Client: The target is UPF0102 protein OMM_06521 from Desulfobacterales: MKDKRHQLGKDSETLAVNYLLENGYTIIQRNFRTKGGEIDIIARENNTLVFVEVKSRTSTRYGHALQSLTHRQKKRLTKTALMYLHQHQMKNQSARFDVVAIQKKQYTGTDIRLIKNAFEIMS

The starting design is a 77-residue minibinder: MSNKEIAERLRKVEDELDTLEAKKLNAEGYGEFLVRKHADSEAGEKYQKLLEELRKVPLDDSEKFEKVVEKFIKAAE

How does it sit?

Consultant: All structures and binding outcomes here are computed, not measured. The binder's second helix lies across a target helix and strand. Binder Leu25, Asn26, Tyr30 and Phe33 rest against target Arg30, Ile27, Leu21 and Glu22. Binder Arg9 and Asn26 hydrogen-bond to the target's backbone at Leu21 and Ile27, respectively.

Client: The first round tries E32D. Binder Glu32 hydrogen-bonds to target Asn18. Is the replacement affinity-enhancing, affinity-reducing or affinity-neutral?

Consultant: Predicted affinity-neutral. The shorter acid keeps that bond, which probably suffices in this pose. The start remains the incumbent, the best design so far.

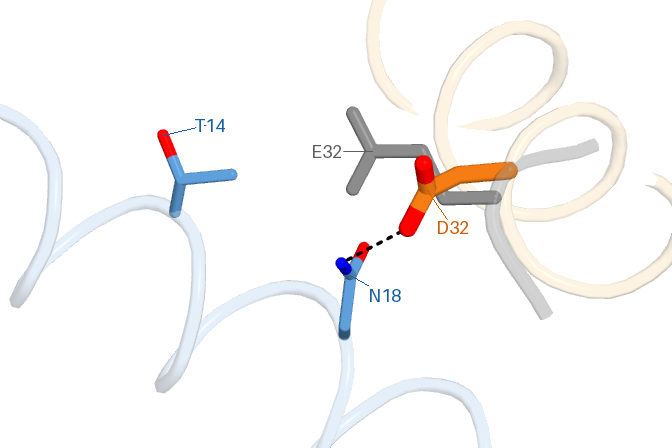
E32D near target Thr14 and Asn18, with the old side chain gray, the new one orange and target residues blue. Throughout, dashed lines are the polar contacts of just the one model drawn; a bond that most other predictions lack is treated as absent in the text.

Client: Binder Thr19, in a loop, has no lasting target contact. Does T19P leave binding better or worse?

Consultant: Far worse, as predicted, with no reliable pose. Proline may distort the loop leading into the binding helix.

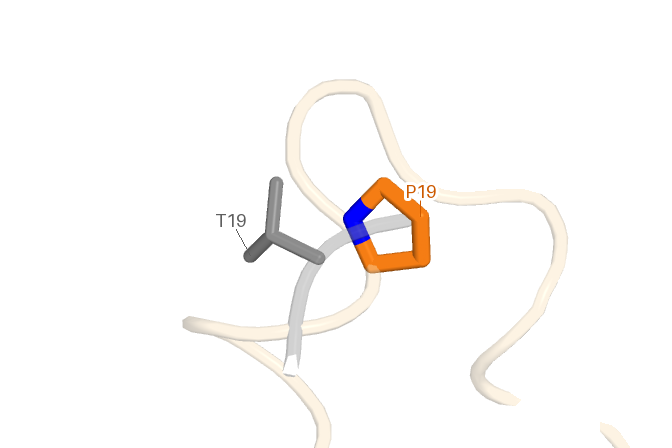
T19P, with no target residue close enough to draw.

Client: Binder Ala22 grazes target Ile27 and Ile28, while Phe33 rests on target Glu22 and Arg36 forms a salt bridge with it. Is A22L+F33Y+R36W an improvement or a regression?

Consultant: A predicted improvement, and the new incumbent. The pose shifts: binder Leu22 meets target Ile28, Tyr33 meets target Leu15 and Asn18, and Trp36 meets target Asp11 and Leu15. Binder Leu25 gains target Ile27 and Ile28, and Glu32 trades target Asn18 for a salt bridge with Arg30. Added hydrophobic contact plausibly helps, though no single replacement can take the credit.

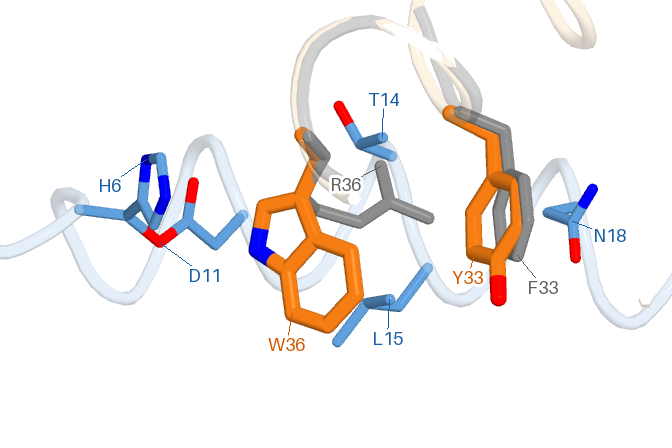
F33Y and R36W near target Asp11, Leu15 and Asn18, with the old binder laid onto the new pose.

Client: Binder Glu32 now pairs with target Arg30. How would you categorise E32A?

Consultant: Strongly affinity-reducing, by prediction. Alanine makes no lasting contact, and losing the charge pair probably matters in this pose.

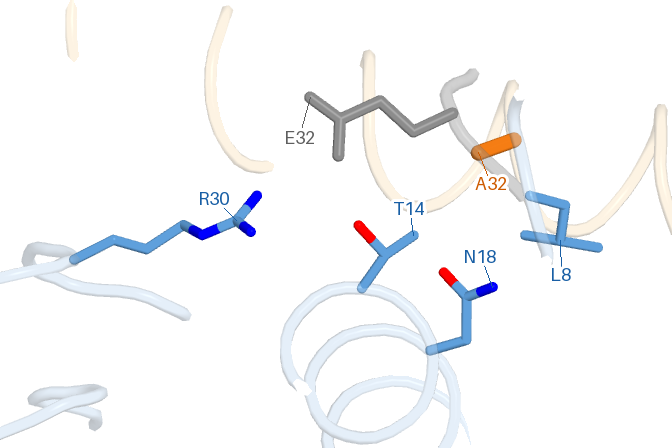
E32A near target Thr14, Asn18 and Arg30.

Client: Binder Leu22 touches target Ile28, Leu25 touches Ile27 and Ile28, and Gly29 skims target Val17 and Leu21. Better or worse with L22I+L25V+G29W?

Consultant: Predicted binding is much worse, and no dependable pose emerges. Tryptophan may not fit where glycine sat, and beta-branched residues suit helices less well, but the effects are inseparable.

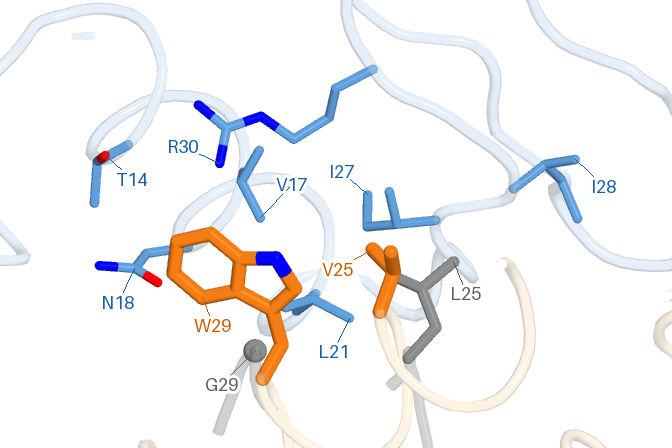
G29W and L25V near target Val17, Leu21, Ile27 and Ile28.

Client: Binder Leu25 lies on target Ile27 and Ile28, Tyr30 on target Leu21, and Trp36 on target Asp11 and Leu15. Improvement or regression for L25I+Y30F+W36R?

Consultant: A large predicted regression. In a shifted pose, binder Ile25 holds only target Ile27, Phe30 keeps target Leu21, and Arg36 merely brushes target Leu15 and Asn18. Binder Glu32 loses its salt bridge. Fresh contacts from binder Arg9 and Tyr33 apparently cannot compensate.

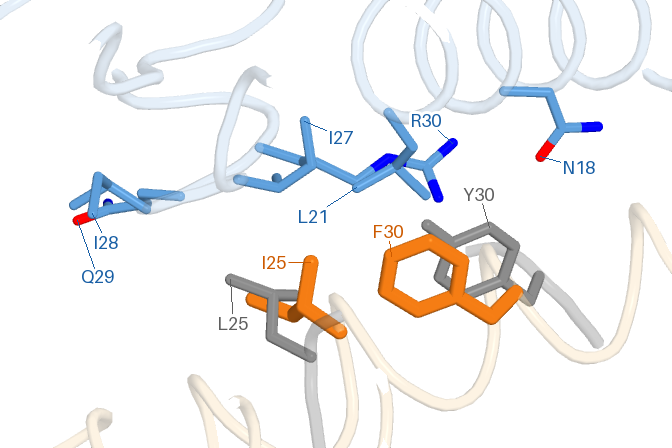
L25I and Y30F near target Leu21, Ile27 and Ile28.

Client: Binder Leu17 rests on target Thr26, Leu22 on target Ile28, and Tyr33 on target Leu15 and Asn18. Which category for L17V+L22F+Y33V?

Consultant: Sharply affinity-reducing in the prediction, with no trustworthy pose. Reshaping these side chains together may spoil the fit, but the culprit is unclear.

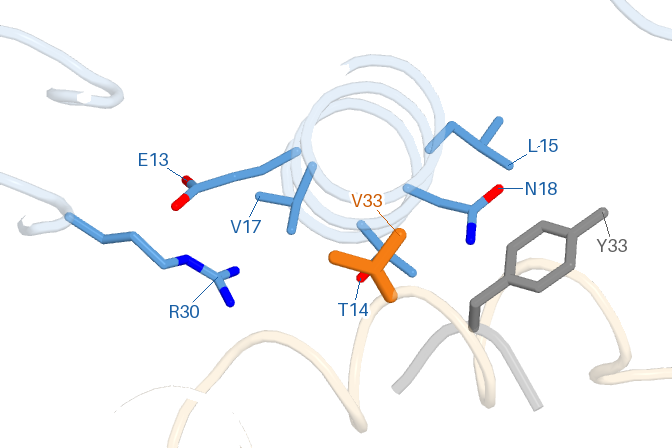
Y33V near target Leu15 and Asn18, with the variant laid onto the earlier design's pose.

Client: Take Y33I alone, where binder Tyr33 touches target Leu15 and Asn18. Better or worse?

Consultant: Better, by prediction, so it becomes the incumbent. Binder Ile33 settles against target Asn18 and Glu22, although binder Leu25 loses target Ile28 and Glu32 loses its salt bridge. A compact hydrophobic side chain may fit this helix face better than a ring.

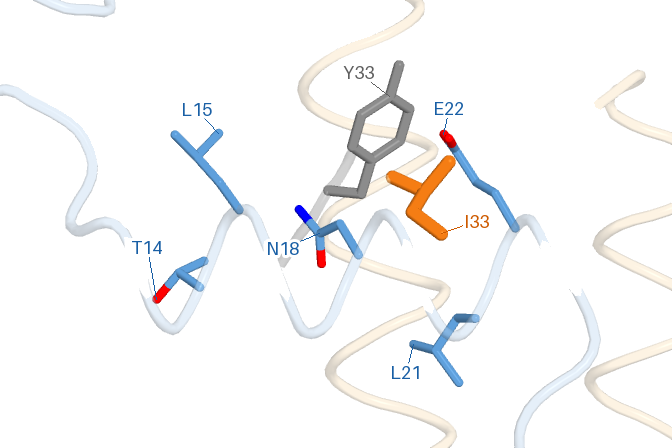
Y33I near target Leu15, Asn18 and Glu22.

Client: Binder Leu25 now contacts target Ile27 and Arg30, Glu32 grazes target Thr14 and Asn18, and loop residue Ala39 has no regular partner. Is L25A+E32K+A39P an improvement or a regression?

Consultant: A steep predicted regression, without a reliable pose. Lost bulk, a positive charge near target lysine and arginine side chains, or a stiffened loop could each contribute.

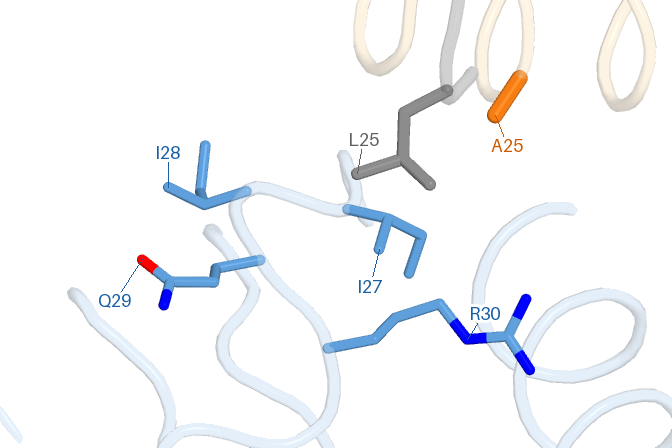
L25A near target Ile27, Ile28 and Arg30.

Client: How do you categorise E32D on this incumbent, where binder Glu32 only skims target Thr14 and Asn18?

Consultant: Strongly affinity-reducing, as modelled. The pose moves and binder Asp32 finds no stable partner. Such slight original contacts don't explain the drop, but the contrast with round one suggests that context matters.

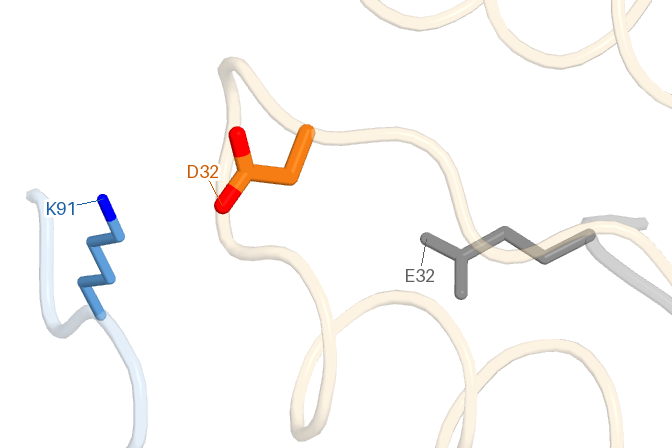
E32D near target Lys91, with the old binder laid onto the new pose.

Client: Binder Tyr30 leans on target Leu21. Better or worse with Y30F?

Consultant: Neither; predicted binding is about equal, and the incumbent stays. Binder Phe30 keeps that contact, so the hydroxyl seems dispensable. Binder Arg9 adds contact with target Gly24 and a backbone hydrogen bond to Tyr25.

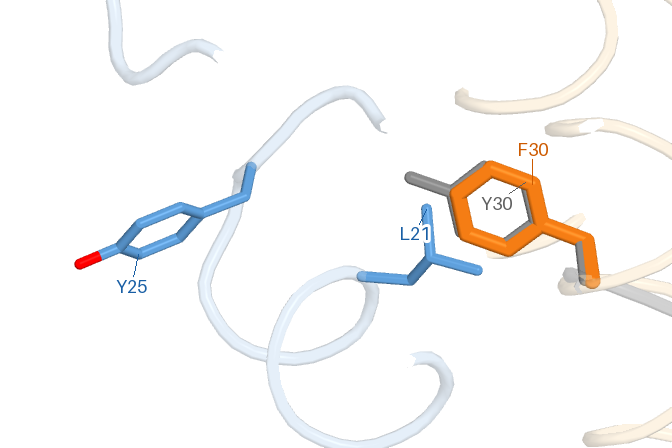
Y30F near target Leu21 and Tyr25.

Client: Binder Leu25 sits against target Ile27 and Arg30. Is L25I alone an improvement or a regression?

Consultant: A major predicted regression, with no convincing pose. Branching nearer the backbone may fit poorly, at least with these neighbours.

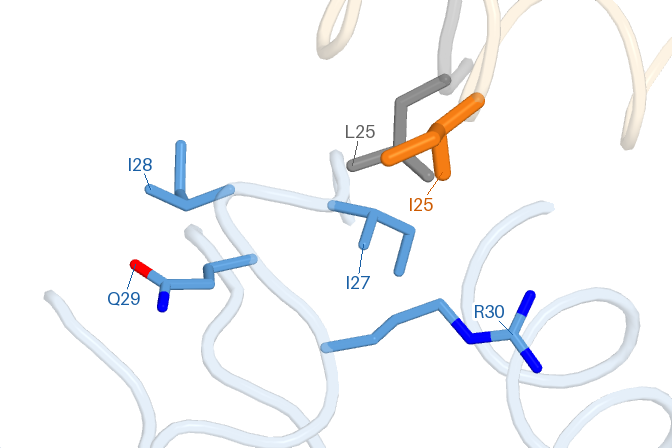
L25I near target Ile27, Ile28 and Arg30.

Client: Binder Leu25 and Glu32 sit as before, and Trp36 lies on target Lys10. Which category for L25I+E32D+W36D?

Consultant: Predicted affinity-neutral, so the incumbent holds. Binder Ile25 keeps target Ile27, both aspartates form salt bridges with target Lys10, and Asp32 hydrogen-bonds to target Asn18. That charge pairing may offset two replacements that each fare badly alone.

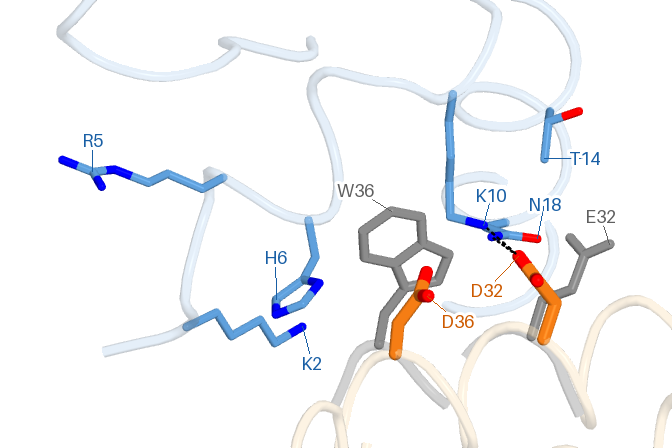
W36D and E32D near target Lys10, Thr14 and Asn18.

Client: Binder Arg9, in the first helix, hydrogen-bonds to the backbone of target Leu21. Better or worse with R9D?

Consultant: Worse, by prediction. Binder Asp9 loses the contact, presumably because it is short and cannot donate a hydrogen bond to a backbone carbonyl.

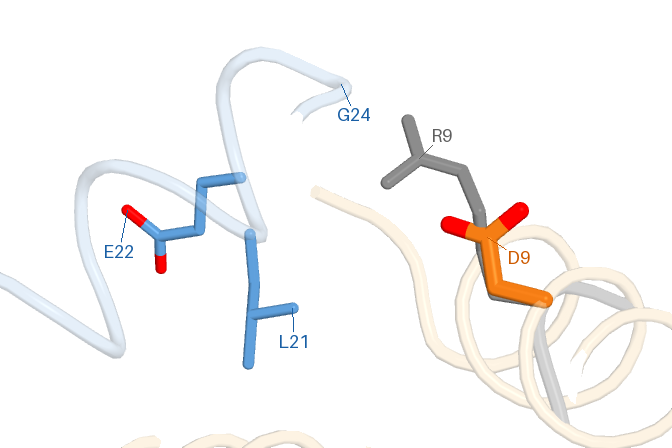
R9D near target Leu21, Glu22 and Gly24.

Client: Binder Met1 touches target Glu22, Leu17 touches target Thr26, and Asn26 lies against target Ile27, bonding to its backbone. Improvement or regression for M1K+L17H+N26T?

Consultant: A large predicted regression, with no dependable pose. Threonine may not reach the target's backbone as asparagine does, though the other replacements could be responsible.

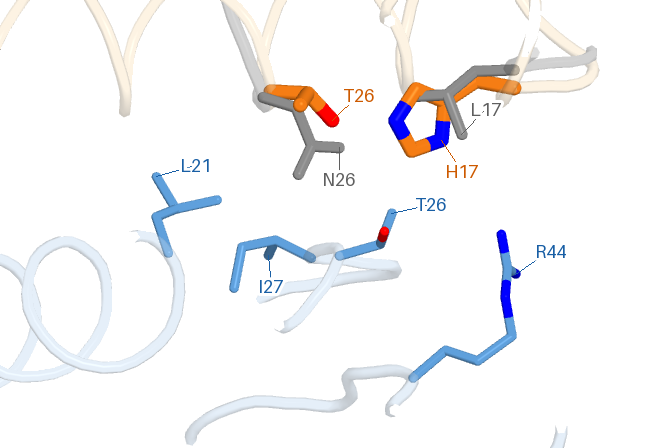
N26T and L17H near target Thr26 and Ile27, with the variant laid onto the earlier design's pose.

Client: Binder Arg11, in the first helix, has no persistent target contact. How would you categorise R11V?

Consultant: Affinity-reducing, as predicted. Valine makes no lasting contact either, so the contacts offer no explanation; it may weaken the helix.

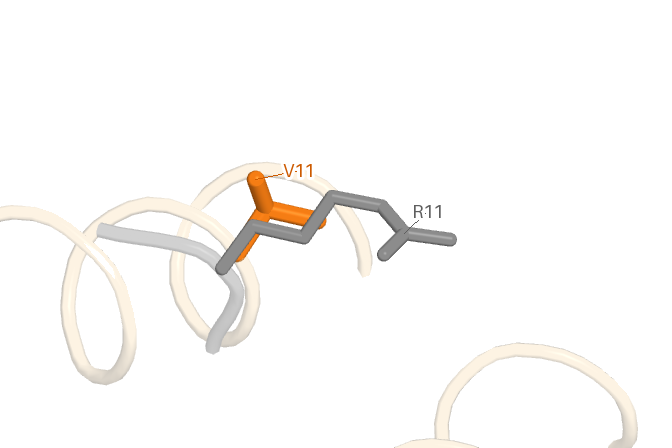
R11V, with no target residue near enough to draw.

Client: Which design comes out best overall?

Consultant: The round-eight incumbent, carrying A22L+F33I+R36W relative to the start. It is predicted to bind far better than the starting design, with a confidently modelled interface.

Its sequence is: MSNKEIAERLRKVEDELDTLELKKLNAEGYGEILVWKHADSEAGEKYQKLLEELRKVPLDDSEKFEKVVEKFIKAAE

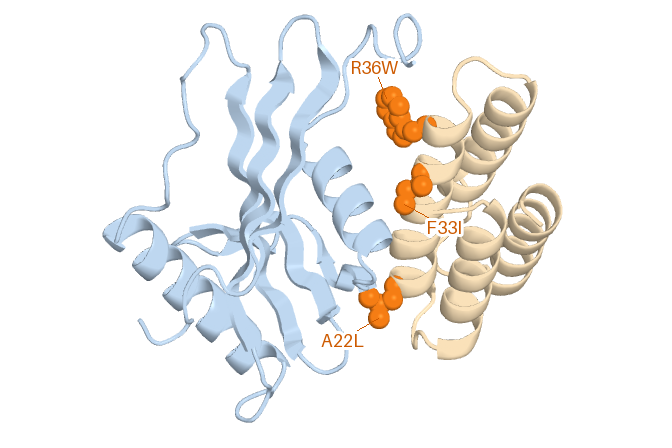
The final complex, with the target pale blue, the binder pale orange and side chains that differ from the start as orange spheres.

Client: What does this target want from a binder?

Consultant: The predictions favor hydrophobic coverage of its strand and neighbouring helix. That means leucines at binder positions 17, 22 and 25 against target Thr26, Ile28 and Ile27, either tyrosine or phenylalanine at 30 against target Leu21, and isoleucine at 33 against target Asn18 and Glu22. They also favor hydrogen-bond donors that reach the target's backbone, as binder Arg9 and Asn26 do.

Binder position 36 accepts tryptophan against target Lys10, or aspartate alongside Ile25 and Asp32. Otherwise, Leu25 and Glu32 are the safer choices. The predictions argue against proline at binder position 19, aspartate at 9, valine at 11 and alanine at 32, and against assuming that a replacement tolerated in one design carries over to another.